User: How can a binder cover an exposed strand edge and the greasy side chains beside it while accommodating a charged rim? The site is on the sulfur reduction protein DsrE, from the Asgard group.

Target: MGKIAFLLMTSPYTFQNSDTVIKLAQAALKAGHEVTGVYLYTDGVYNAVKAIKPSDDRDRNIAELFGELIEKGIPVVSCPICAQYRGVQAEEQLLNGSKFDGLGALSEFVEEADRILIFTS

Starting minibinder: GPVEAEVRRLVAAGDDAGIRRYLEEQLSKVKSARELVGVILIFAMLAPNAVASQDDPEEVFREVGADEGVETLRHPRVYVFDVKRILKNN

This is the structural model for those sequences.
Amino acid sequence: MGKIAFLLMTSPYTFQNSDTVIKLAQAALKAGHEVTGVYLYTDGVYNAVKAIKPSDDRDRNIAELFGELIEKGIPVVSCPICAQYRGVQAEEQLLNGSKFDGLGALSEFVEEADRILIFTS
Amino acid sequence: GPVEAEVRRLVAAGDDAGIRRYLEEQLSKVKSARELVGVILIFAMLAPNAVASQDDPEEVFREVGADEGVETLRHPRVYVFDVKRILKNN
Repeated sequence: MGKIAFLLMTSPYTFQNSDTVIKLAQAALKAGHEVTGVYLYTDGVYNAVKAIKPSDDRDRNIAELFGELIEKGIPVVSCPICAQYRGVQAEEQLLNGSKFDGLGALSEFVEEADRILIFTS
Repeated sequence: GPVEAEVRRLVAAGDDAGIRRYLEEQLSKVKSARELVGVILIFAMLAPNAVASQDDPEEVFREVGADEGVETLRHPRVYVFDVKRILKNN
């Protein structure tokens, strides 16, 4: 049984990084692995904005998919400074069950993990 | 800090091999998850093109059983670091 942490530094819909993180996390849980947390840094903070609404209702909603990970017990944490610089000021703008927290949270996810996967542009 | 300054100097010089060597040097010195995170973030922010994974990302994908679903996706840049190996060896 393995333990994986994710650091996601890219916005939703620009690349398929968010899709890959979500699929990896879902597969890990199904296979009996653990996901210690997903830390959202720089542009990655946009992945947890609850107001995301695809223009085509048939397209996947990245925020809702991260919400499914939260419901399964995976911590999803956003960098507050990164979010403030991007106009995401209040936790009410984030997915229910997610939160702002500093790099100490990322450090905790990494300390518990066997591997950390970092998604950049 | 001094690590950030040196990475910026190497980037400005276009010294990709020097950046990779400096990353390996810094990884050999970290003693905690907090220090490891600090190193990862500096290099990922300033020199993403020169960062090298310790493990093959596709091997990790196969371990978790996601290779079929993930193989159809484009992964512009993924890095994998073996936390236990790094911290145990230091």

Expert: This binder pairs a strand with the target's through backbone hydrogen bonds and lays helices over the flanking surfaces. All structures and binding effects here are computed, not measured. Each variant is compared with the parent sequence, the best design so far.

User: What about I to W at position 40, L to T at 41 and K to L at 84?

Expert: Binder I40 touches target I118, L41 meets target Y41 and L103, and K84 pairs with target D114. The variant scores far below the parent. W40 reaches further, but T41 loses L103 and the salt bridge disappears. Crowding or lost contacts could be responsible.

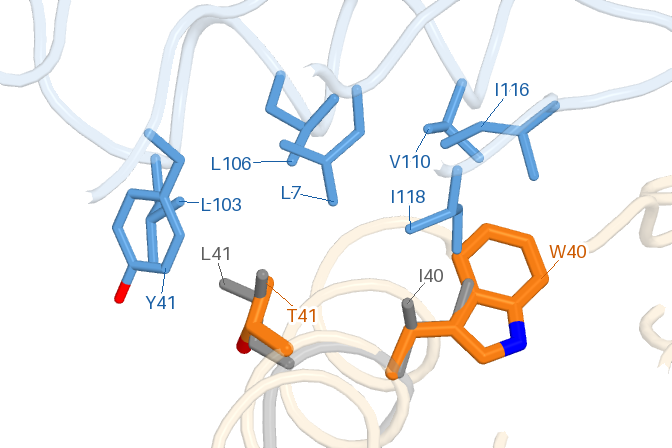
I to W at position 40 and L to T at 41 near target Y41 and I118, with old side chains gray, new ones orange and target residues blue. Dashes in these pictures mark polar contacts in a single prediction; the text counts only contacts that most of the models share.

User: And G to A at position 69, L to T at 73 and K to N at 84?

Expert: Binder G69 grazes target K23, L73 lies against target Q16, D19, T20 and K23, and K84 bridges to D114. The ranking holds steady. T73 makes no lasting contact and N84 hydrogen-bonds to D114, so the leucine and salt bridge seem dispensable.

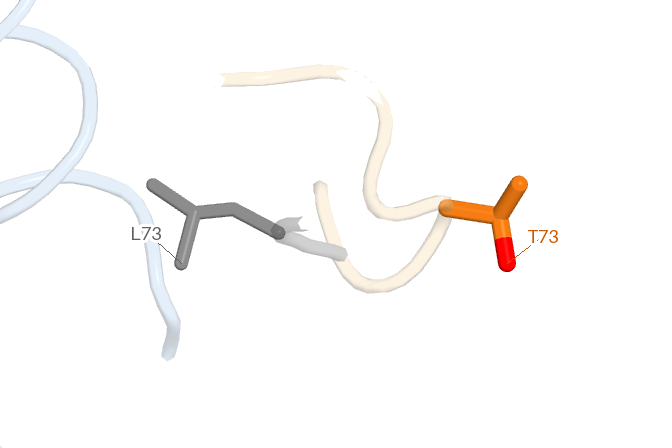
L to T at position 73, with the old binder overlaid on the new pose.

User: L to Y at position 41, with Y to N at 79?

Expert: Binder L41 touches target Y41 and L103, while Y79 covers target I118 and T120. The predicted effect is neutral. Contact with L103 and the ring's packing at 79 go, but N79 keeps the backbone bond to I118, which may matter more.

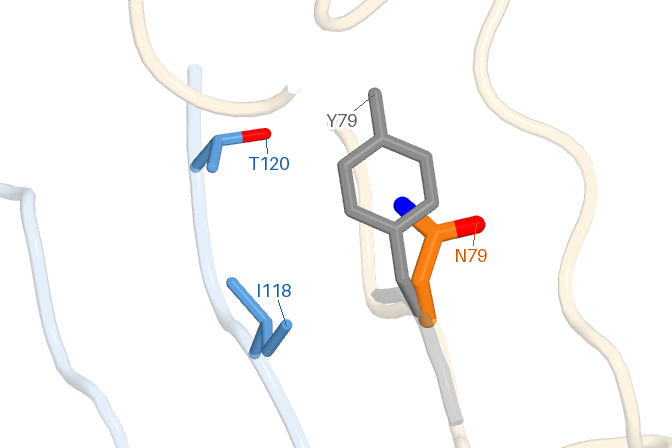
Y to N at position 79, beside target I118 and T120.

User: V to S at position 64 and V to Q at 70?

Expert: These helical valines touch target A28 and H33, and K23 and L24, respectively. A large predicted loss follows. Both polar replacements only skim the target, suggesting that this patch needs nonpolar cover, though neither edit is isolated.

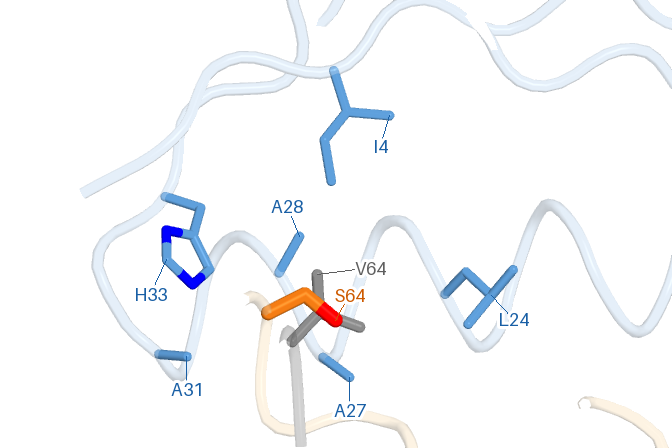
V to S at position 64, near target A28 and H33.

User: V to I at position 64, with P to Q at 76?

Expert: Binder V64 meets target A28 and H33, and loop residue P76 touches target F15. This ranks higher and becomes the parent sequence. I64 reaches target I4, while Q76 lies along target Q16 and N17 and hydrogen-bonds to T20. Either the added reach or the new bond could help.

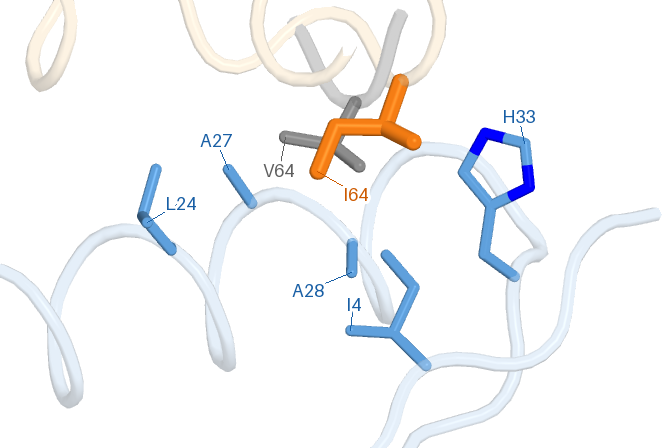
V to I at position 64, near target I4, A28 and H33.

User: A to M at position 33 and R to L at 34?

Expert: Binder A33 sits against target V110 and E111, and R34 brushes target G104 and S107. The pair ranks far lower. M33 adds S107, but further along the helix M45 loses target M9 and T42, so the edits may disturb how that helix seats.

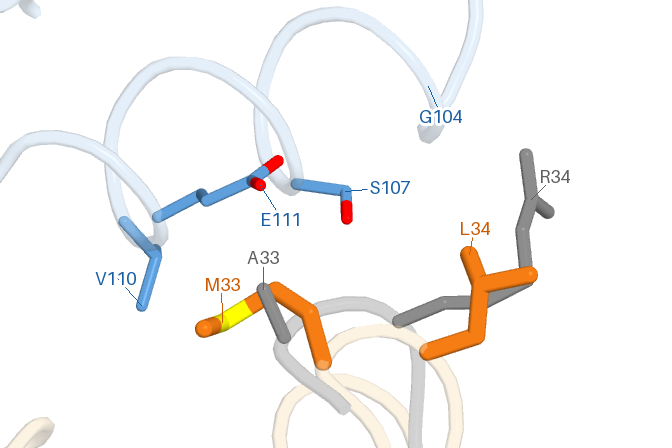
A to M at position 33 and R to L at 34, near target S107, V110 and E111.

User: I to L at position 40, A to E at 52 and F to A at 61?

Expert: Binder I40 touches target I118, A52 has no stable partner, and F61 meets target L24 and L117. The result is a predicted gain, and all three carry forward. L40 keeps I118, E52 stays free, and I64 picks up target L24 and A28. Removing the ring may let that helix settle, but the credit cannot be divided.

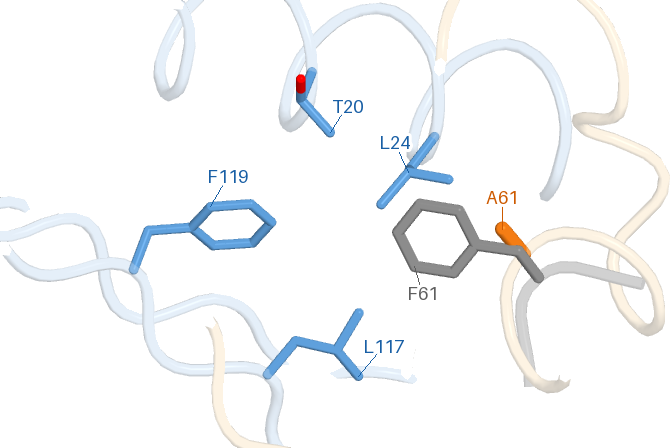
F to A at position 61, near target L24 and L117.

User: V to Y at position 37 and V to E at 70?

Expert: Binder V37 rests on target L106 and V110, and V70 on target L24. This scores far below the parent. Y37 hydrogen-bonds to the backbone of target L103 but leaves V110, and E70 loses steady contact. A bulky ring or a charge may suit these greasy spots poorly.

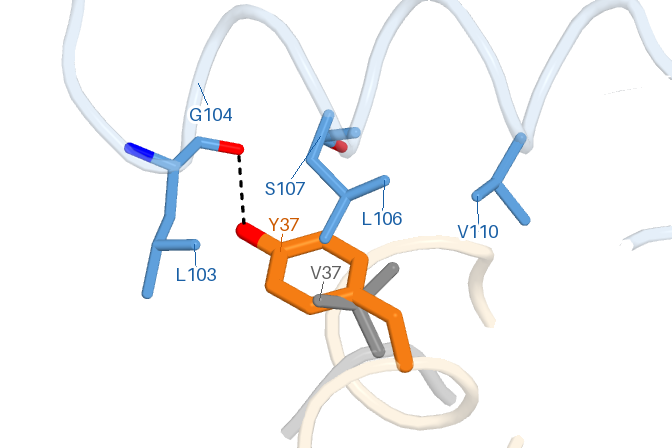
V to Y at position 37, near target L103, L106 and V110.

User: R to H at position 77 and F to Y at 81?

Expert: Binder R77 bonds to the backbone of target T120 and S121; F81 bonds to that of target I116 and touches I118. The variant ranks level. Those bonds persist and Y81 still covers I118, probably preserving what matters.

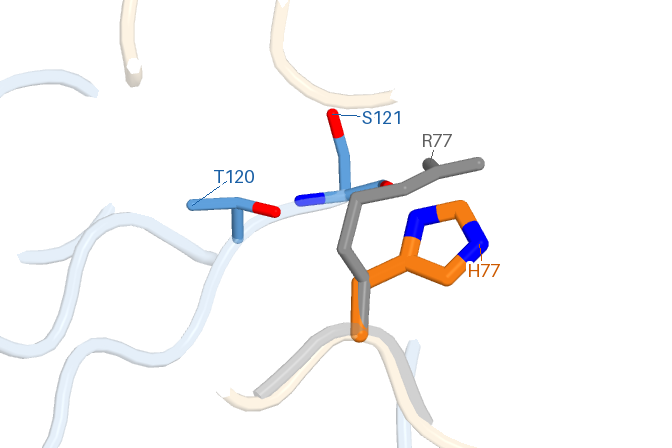
R to H at position 77, beside target T120 and S121.

User: L to I at position 73 and F to L at 81?

Expert: Binder L73 touches target T20, and the F81 ring meets target I118. This time there is a predicted loss. Both replacements keep their partners, so the contacts do not explain it.

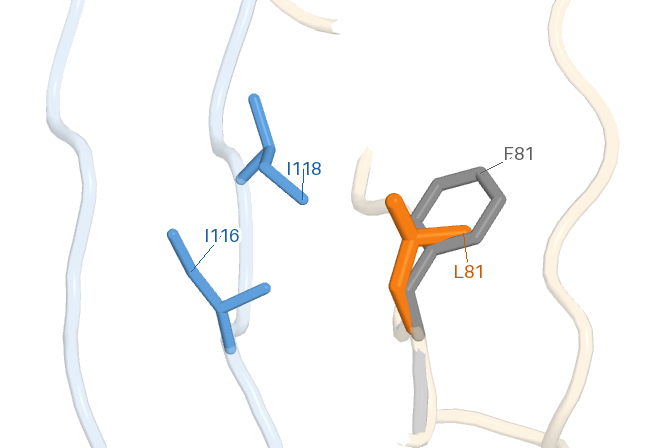
F to L at position 81, beside target I116 and I118.

User: L to H at position 73, R to N at 77 and Y to I at 79?

Expert: Binder L73 meets target T20, while R77 and Y79 cover target I118, T120 and S121. The score is essentially unchanged. Side-chain packing thins, but N77 hydrogen-bonds to target N17 and the backbone pairing survives, which may suffice.

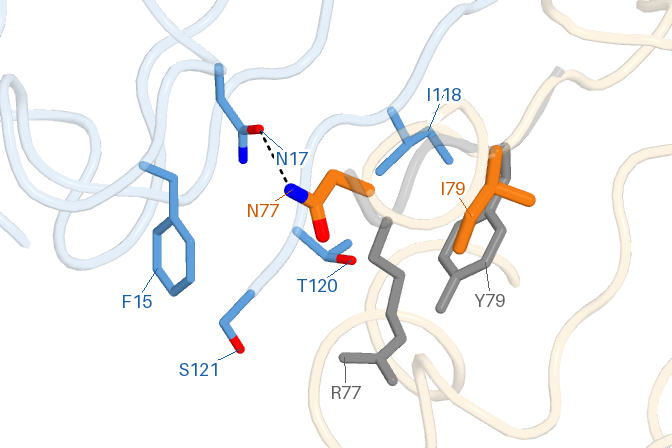
R to N at position 77 and Y to I at 79, near target N17, I118 and T120.

User: G to L at position 69 and Y to F at 79?

Expert: Binder G69 makes a backbone hydrogen bond to target K23, and Y79 covers target I118 and T120. This scores above the parent and replaces it. L69 lies against target K23 and L24, while F79 keeps the tyrosine's contacts. Added nonpolar cover is a plausible reason, though the edits come together.

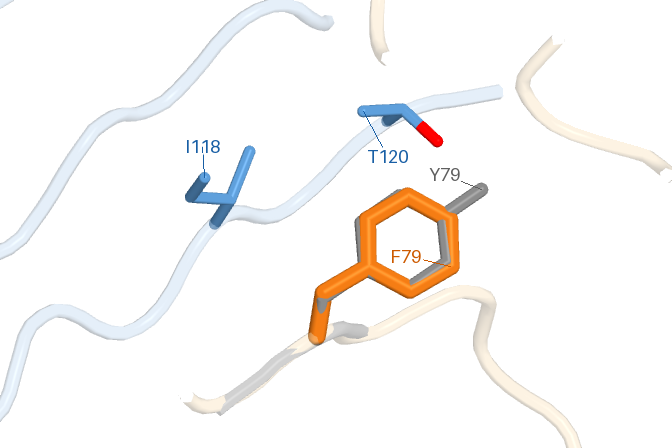
Y to F at position 79, beside target I118 and T120.

User: L to E at position 41 and F to N at 79?

Expert: Binder L41 touches target L7, Y41 and L103, and F79 covers I118 and T120. Neither gain nor loss is predicted. E41 hydrogen-bonds to target Y41, perhaps offsetting lost packing, and N79 maintains the strand pairing.

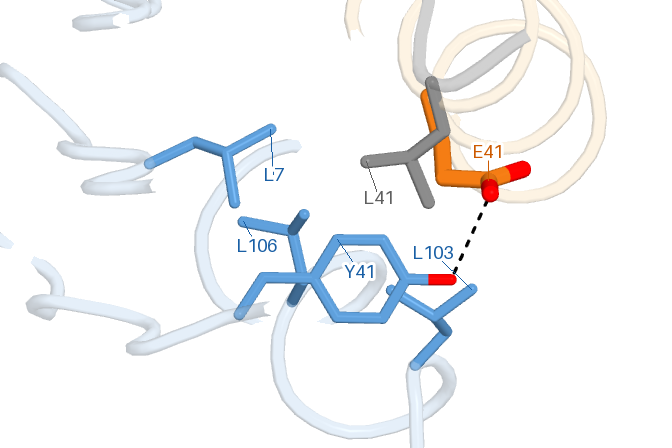
L to E at position 41, near target L7, Y41 and L103.

User: R to K at position 34 and I to V at 64?

Expert: Binder R34 grazes target G104 and S107, and I64 contacts target L24, A27, A28 and H33. It is roughly a tie. K34 stays peripheral and V64 gives up only L24, so valine appears large enough.

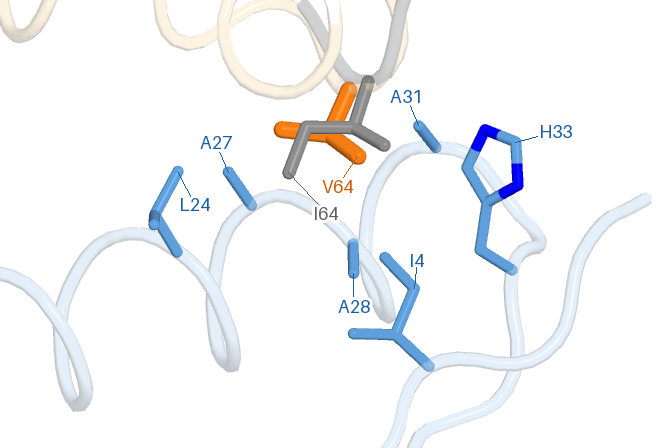
I to V at position 64, near target L24, A28 and H33.

User: A to F at position 44, L to E at 69 and Q to S at 76?

Expert: Binder A44 touches target M9, L69 covers target K23 and L24, and Q76 hydrogen-bonds to target T20. The ranking hardly moves. F44 adds target I118 and T120, E69 loses L24, and S76 keeps the bond, so the changes may balance.

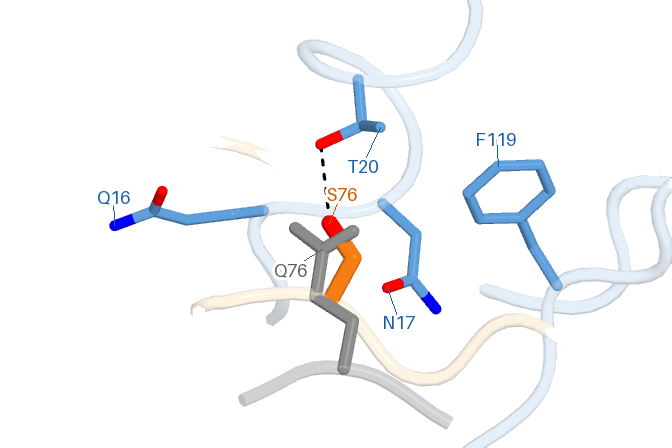
Q to S at position 76, near target N17, T20 and F119.

User: A to G at position 33 and I to K at 64?

Expert: Binder A33 meets target V110 and E111, and I64 covers the patch around target A28. The variant scores alongside the parent. The G33 backbone bonds to E111. K64 touches target I4, L24, A28 and H33, its carbon chain apparently standing in for isoleucine despite the like charge of target R115 nearby.

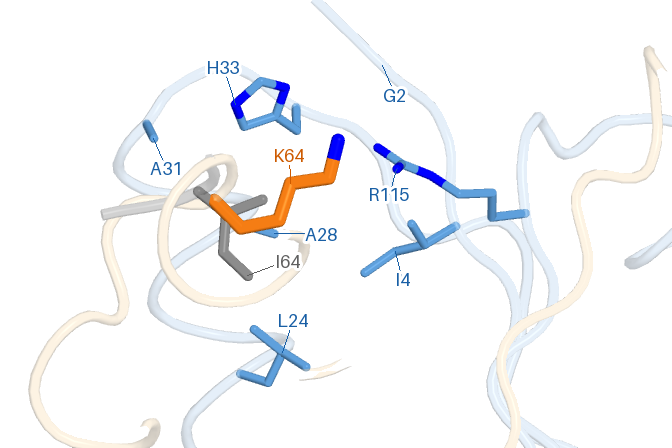
I to K at position 64, near target A28, H33 and R115.

User: I to M at position 64 and A to R at 66?

Expert: Binder I64 covers that same patch, and loop residue A66 skims target L24 and A27. No clear change is predicted. M64 trades L24 for target I4, probably an equivalent fit. R66 touches A27 and bonds to the backbone of target K23 without evident benefit.

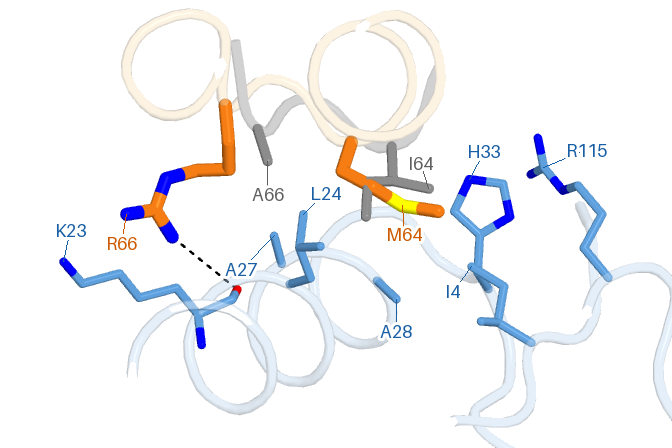
I to M at position 64 and A to R at 66, near target K23, A27 and H33.

User: Which design ranks highest overall, and what does this target want?

Expert: The best is this sequence: GPVEAEVRRLVAAGDDAGIRRYLEEQLSKVKSARELVGVLLIFAMLAPNAVESQDDPEEVAREIGADELVETLRHQRVFVFDVKRILKNN

It carries L40, E52, A61, I64, L69, Q76 and F79, and scores far above the start with a confidently predicted interface.

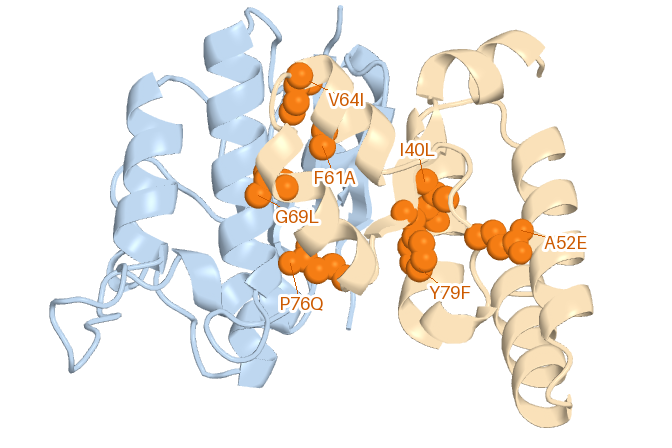
The final complex, with the target pale blue, the binder pale orange and side chains that differ from the start as orange spheres.

The predictions favor a binder strand whose backbone at 77, 79 and 81 pairs with target T120, I118 and I116. Side chains at 77 and 79 can vary, while an aromatic ring looks safer at 81. Just before the strand, they favor a hydrogen-bonding Q or S at 76 for target T20.

On one flank, they favor a small residue at binder 33 and compact nonpolar ones at 37 and 40, facing target L106, V110 and I118. On the other, they favor a small residue at 61, leucine at 69, and enough hydrocarbon at 64 to cover target A28 and H33, which V, I, M and even K supply.

They disfavor variants with bulk at binder 33, 37 or 40, serine at 64, or polar residues at 70. Each of those edits comes with others, so these cautions remain inferences.